# Mutating a nanobody against the iron donor protein CyaY

The target is CyaY from Pseudomonadaceae: MHELSEDEFNKQADQLQDQIEHAMDASGLDLDMEQREGSLVLMLAEGPRLVIGRQPASREIWLAAPDSTRHFGYRLGEGWLHDCDDEPLASVLSDILEDLTGEEVELELDTE

Starting nanobody, with both chains numbered sequentially: EVQLVESGGGLVQPGGSLRLSCVGSGRTIDFILAGWYRQAPGQEPEFLARIENDGDTEYADSVKGRFTISRDLAKSTVYLQMDYLKPEDTAVYYCNAITWDEPAEAWGQGTQVTVSS

All structures here are computed rather than measured, so every effect on binding is a prediction.

## 1. Ile32Asn

With Ile32Asn in the nanobody's CDR1, the mutant is expected to be a weaker binder than the starting design, our first reference. Neither settles into a reliable binding position, so contacts cannot explain the difference. Ile32 stays.

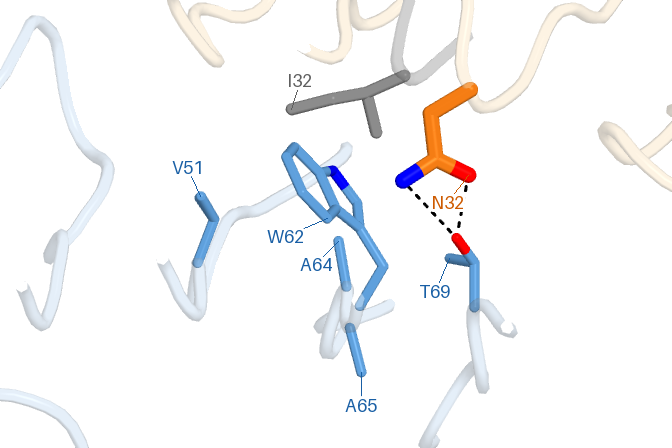
Ile32Asn near target Trp62, Ala64 and Thr69, with the old side chain gray, the new one orange and target residues blue. These views use one predicted model apiece and draw its polar contacts as dashes; the text follows the consensus of the predictions, so the two can differ.

## 2. Leu33Phe, Ile98Val, Ala104Thr

Combining Leu33Phe in CDR1 with Ile98Val and Ala104Thr in CDR3 improves the modelled interface greatly. A well-defined complex now emerges. Phe33 lies against target Gln55, Trp62 and His71, Val98 against target Trp62, and Thr104 against target Glu37. An aromatic ring plausibly suits the flat tryptophan and histidine side chains, though no mutation can be credited individually. This mutant becomes the reference.

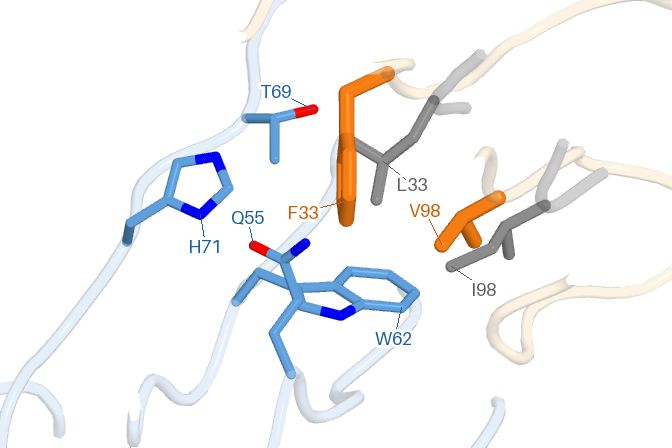
Leu33Phe and Ile98Val with target Gln55, Trp62, Thr69 and His71.

## 3. Arg50Gln

Arg50Gln, in CDR2, is expected to give a weaker binder. Arginine forms a salt bridge with target Glu60 and rests on target His71, whereas neutral glutamine offers only a hydrogen bond to target Gln55. Elsewhere, binder Asn53 gains hydrogen bonds while binder Tyr37 and Glu105 lose theirs. The lost charge pairing probably matters, and Arg50 is kept.

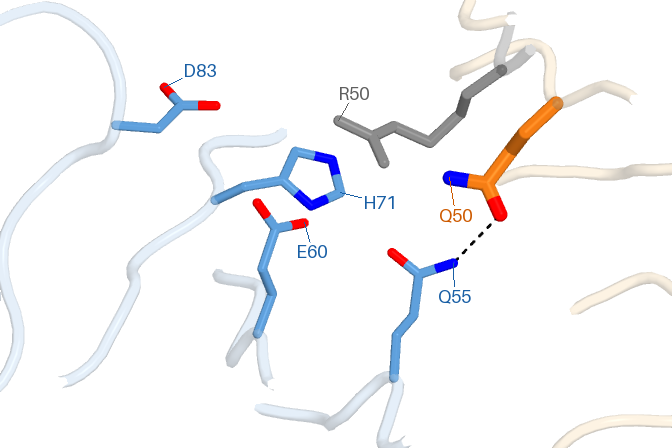
Arg50Gln among target Gln55, Glu60, His71 and Asp83.

## 4. Phe33Asp, Glu52Leu, Asn96Asp

The modelled interface deteriorates with Phe33Asp, Glu52Leu (CDR2) and Asn96Asp (CDR3). Asp33 trades the ring's broad packing for a hydrogen bond to target His71. Leu52 only grazes target Thr69 and His71, giving up glutamate's hydrogen bond to the latter. Asp96 turns a faint contact with target Gln55 into a hydrogen bond. The new bonds may not repay the lost aromatic surface, and the reference stands.

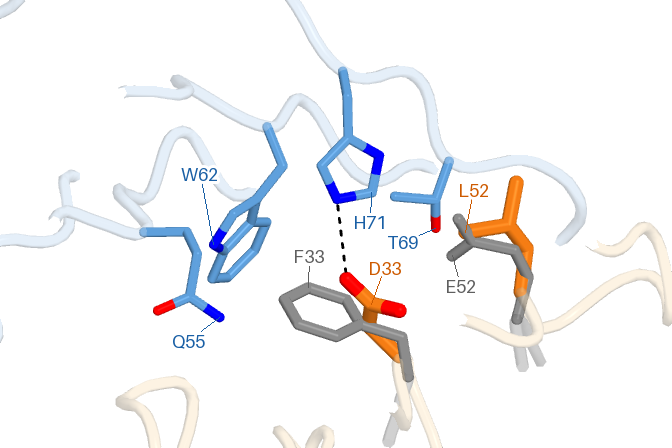
Phe33Asp and Glu52Leu beside target Gln55, Trp62, Thr69 and His71.

## 5. Asp30Arg, Glu52Val, Asp56Ser

The mutant carrying Asp30Arg (CDR1), Glu52Val and Asp56Ser (CDR2) is expected to be a stronger binder. Positions 30 and 56 make no lasting target contact before or after. Val52 packs against target Thr69, replacing glutamate's contacts with target His71. Binder Arg50 gains a hydrogen bond to target Gln55, and binder Asn53 bonds to the backbone of target Ala65 and Pro66. Removing three negative charges may also help against this acidic target. All three mutations enter the reference.

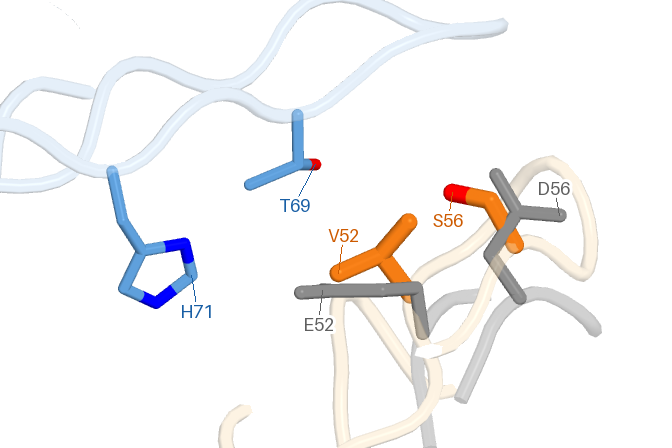
Glu52Val and Asp56Ser, shown with target Thr69 and His71.

## 6. Arg50Ile, Thr104Ile, Glu105Asn

Arg50Ile with the CDR3 mutations Thr104Ile and Glu105Asn makes the modelled interface deteriorate sharply. No dependable arrangement remains. In the reference, Arg50 pairs with target Glu60 and Asp83, Thr104 touches target Arg36 and Glu37, and Glu105 hydrogen-bonds to target Gln55. Isoleucine cannot replace arginine's salt bridges, which is one likely cost. None is retained.

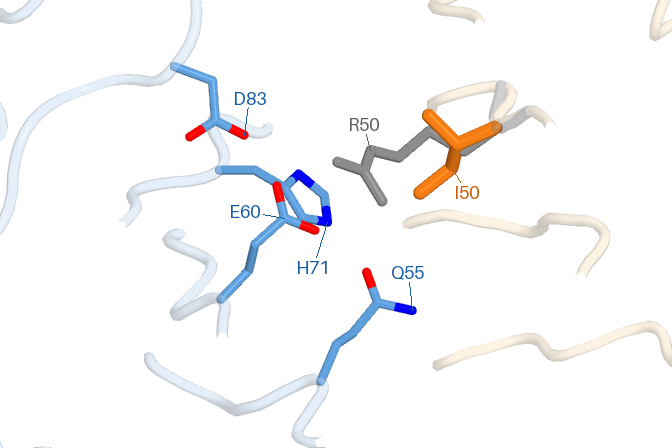
Arg50Ile laid onto the reference pose near target Gln55, Glu60, His71 and Asp83.

## 7. Val52Leu

Val52Leu alone improves the modelled interface. Both side chains pack against target Thr69, so the contacts only partly explain the gain. Longer leucine may fit more snugly, and an unfavorable approach between binder Glu58 and target Glu60 disappears. This suggests that mutant 4 suffered from its other mutations or its different background. Leu52 joins the reference.

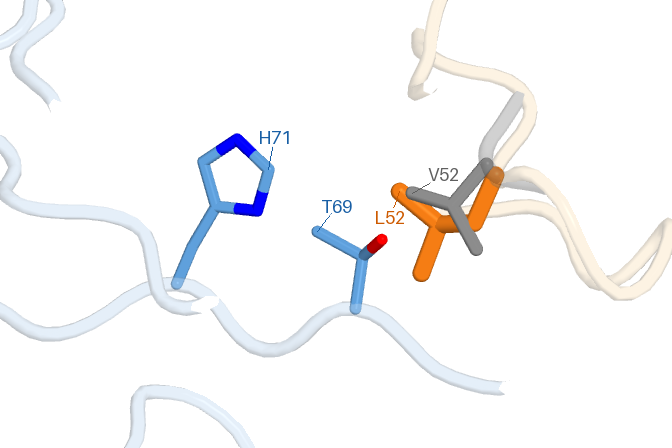
Val52Leu next to target Thr69 and His71.

## 8. Arg50Gln

In the updated reference, Arg50Gln is expected to produce a much weaker binder. Arginine hydrogen-bonds to target Gln55 and His71 and keeps its salt bridge to target Glu60. Glutamine merely brushes the first two, and binder Leu52 loses contact with target Thr69. Together with mutant 3, this suggests that the site needs arginine's reach and charge, so it stays.

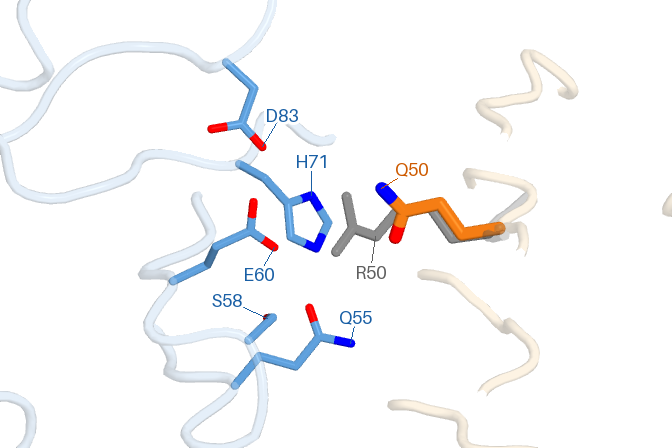
Arg50Gln with target Gln55, Ser58, Glu60, His71 and Asp83.

## 9. Leu52Met, Trp100Lys, Glu105Ile

Under Leu52Met, Trp100Lys (CDR3) and Glu105Ile, the modelled interface deteriorates severely. The nanobody docks differently: Met52 moves from target Thr69 to Arg36, and Ile105 leaves target Gln55 for target residues 48–51. Trp100 had covered target Val51, Ala64, Ala65 and Pro66, while Lys100 instead forms a salt bridge with target Glu37. Losing a large ring from that nonpolar patch could explain the shift. The reference is unchanged.

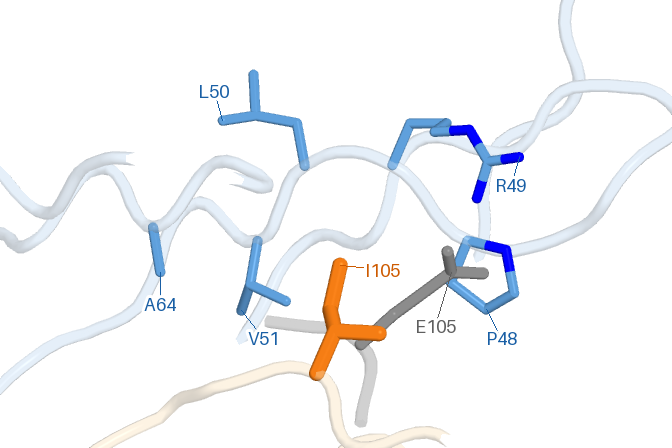
Glu105Ile near target Pro48, Arg49, Leu50 and Val51, with the old binder laid onto the new pose.

## 10. Asp54Phe, Pro103Gln, Glu105Tyr

Asp54Phe (CDR2), Pro103Gln (CDR3) and Glu105Tyr together yield what is expected to be a far weaker binder. Its placement becomes uncertain. Asp54 hardly touched target Asp67, but Pro103 packed against target Arg36 and Val51, and Glu105 bonded to target Gln55. Disturbing these two CDR3 contacts is a plausible cause, and the set is discarded.

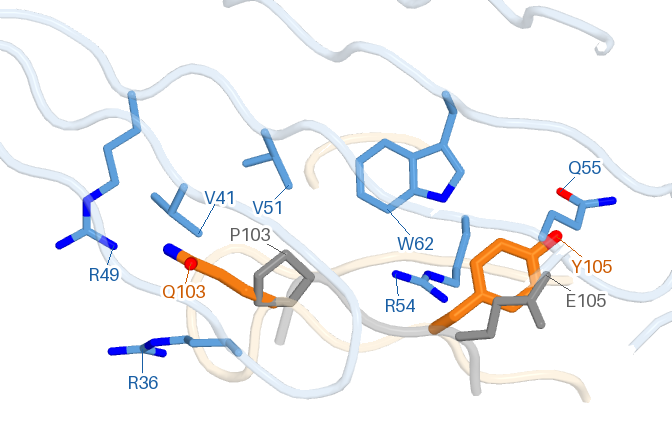
Pro103Gln and Glu105Tyr with target Arg36, Val51, Gln55 and Trp62.

## 11. Leu52Val, Glu58Asp, Trp100Val

The modelled interface deteriorates markedly after Leu52Val, Glu58Asp (CDR2) and Trp100Val. No convincing complex forms. Asp58 keeps the negative charge that sat close to target Asp83. Val52 was compatible with docking in mutant 5, so suspicion falls mainly on Val100, probably too small to cover the target patch from Val51 to Pro66. The reference is kept.

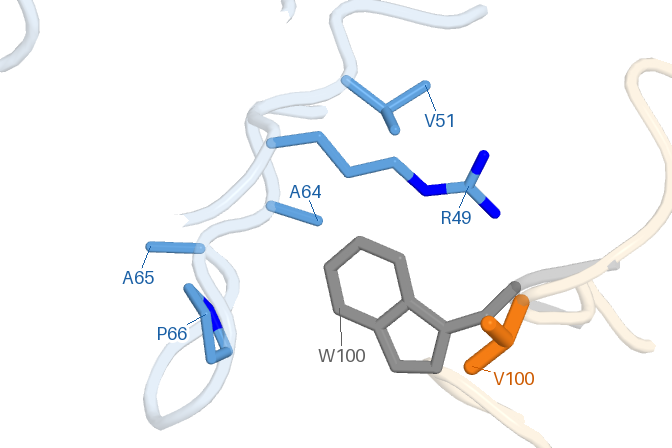
Trp100Val laid onto the reference pose by target Val51, Ala64, Ala65 and Pro66.

## 12. Arg50Tyr, Asn53Gly, Val98Ser

A much weaker binder is expected from Arg50Tyr, Asn53Gly (CDR2) and Val98Ser. The model finds no trustworthy docking position. Tyrosine lacks the charge to pair with target Glu60, and serine offers less nonpolar surface to target Trp62. Glycine has no side chain to mimic Asn53, which hydrogen-bonded to target Thr69 and the backbone of Ala65 and Pro66. Any of these could matter, and none is adopted.

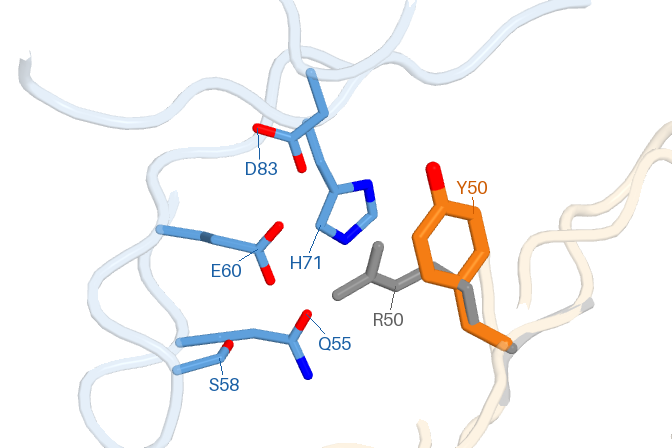
Arg50Tyr laid onto the reference pose among target Gln55, Glu60, His71 and Asp83.

## 13. Arg50Ile, Asn53His, Asp101Glu

With Arg50Ile, Asn53His and Asp101Glu (CDR3), the modelled interface deteriorates greatly. The binding position is again unresolved. Asp101 bonded to target Arg36 through its backbone, which glutamate could in principle preserve. Likelier causes are the missing Arg50 salt bridge and a histidine too bulky for asparagine's hydrogen-bond network. The reference holds.

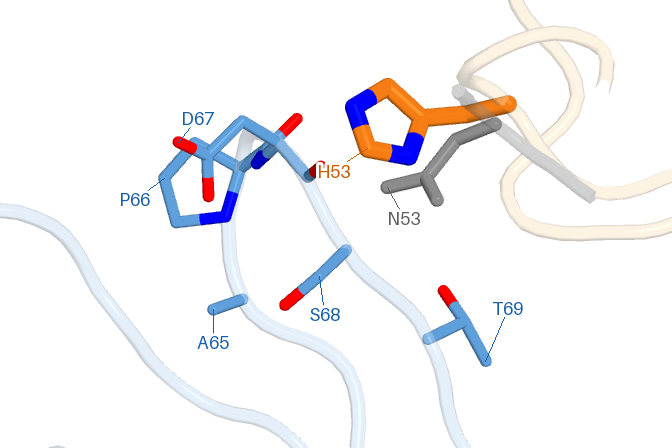
Asn53His laid onto the reference pose alongside target residues Ala65 to Thr69.

## 14. Pro103Ile

Pro103Ile leaves the modelled interface about as good as before. Isoleucine keeps proline's contact with target Val51 and reaches target Trp62, but gives up packing on target Arg36 and a backbone hydrogen bond to target Ser39. Binder Glu58 gains a contact, while binder Ile32, Trp100 and Asp101 lose some. Gains and losses appear to balance, so Pro103 remains.

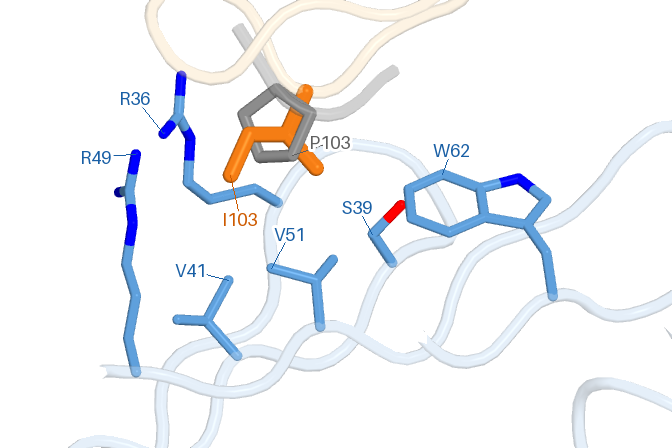
Pro103Ile with target Arg36, Ser39, Val51 and Trp62.

## 15. Phe33Tyr

The Phe33Tyr mutant is expected to be a far weaker binder. Tyrosine preserves the packing against target Gln55, Trp62 and His71 and even adds a hydrogen bond to Trp62, although binder Arg50 loses its bond to target His71. These contacts do not account for so large a drop. Perhaps the hydroxyl is costly to bury or crowds its neighbors. Phe33 is retained.

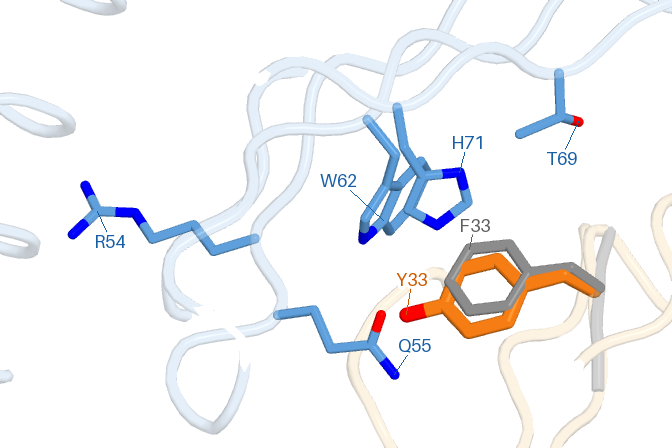
Phe33Tyr beside target Gln55, Trp62 and His71.

## 16. Arg50His, Glu58Leu, Glu105Arg

Arg50His, Glu58Leu and Glu105Arg cause the modelled interface to deteriorate steeply. The nanobody has no reliable placement. Leu58 removes a negative charge near target Asp83, but shorter, mostly neutral histidine is a poor partner for target Glu60, and Arg105 reverses the charge facing target Gln55. These latter changes probably outweigh any relief, and the reference stays.

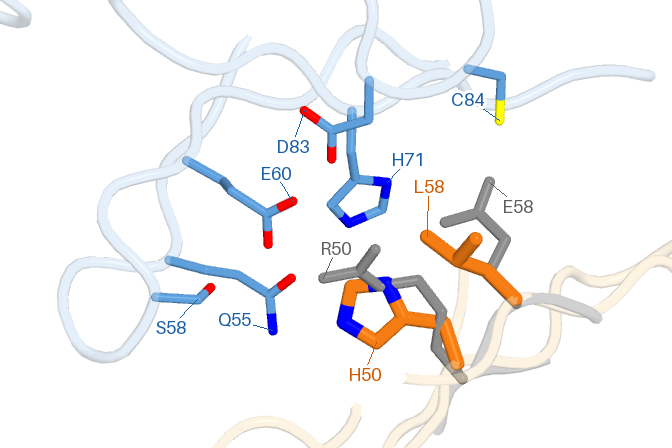
Arg50His and Glu58Leu laid onto the reference pose near target Glu60, His71 and Asp83.

## What the predictions favor against CyaY

The best design is mutant 7, which carries Asp30Arg, Leu33Phe, Glu52Leu, Asp56Ser, Ile98Val and Ala104Thr. It has a confidently modelled interface and is expected to be a much stronger binder than the start.

Its sequence is: EVQLVESGGGLVQPGGSLRLSCVGSGRTIRFIFAGWYRQAPGQEPEFLARILNDGSTEYADSVKGRFTISRDLAKSTVYLQMDYLKPEDTAVYYCNAVTWDEPTEAWGQGTQVTVSS

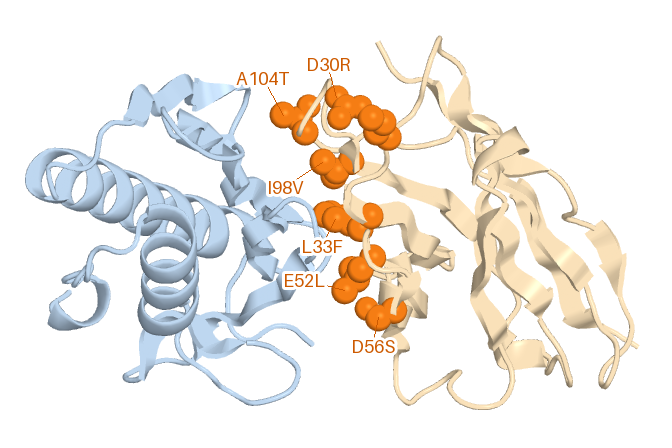
The final complex, with the target pale blue, the binder pale orange and side chains that differ from the start as orange spheres.

The predictions favor nonpolar cover over the target's strands: binder Ile32, Phe33 and Val98 around target Trp62, Leu52 against target Thr69, and a large ring, Trp100, over target Val51 and residues 64–66. Binder position 103 accepts proline or isoleucine.

Polar contacts surround this core. Binder Arg50 supplies a long, positive side chain for target Glu60, Gln55 and His71. Binder Asn53 bonds to the backbone around target Pro66, and binder Glu105 to target Gln55. In the framework, Tyr37 bonds to target Gln55 and Ser58, and Glu44 pairs with target Arg59.

The clearest things to avoid, each tested alone, are glutamine at binder position 50, tyrosine at 33 and, on the starting design, asparagine at 32. Replacing Asn53, Trp100 or Glu105 also looks risky, though these were changed only in combination. An added hydrogen bond does not guarantee better predicted binding.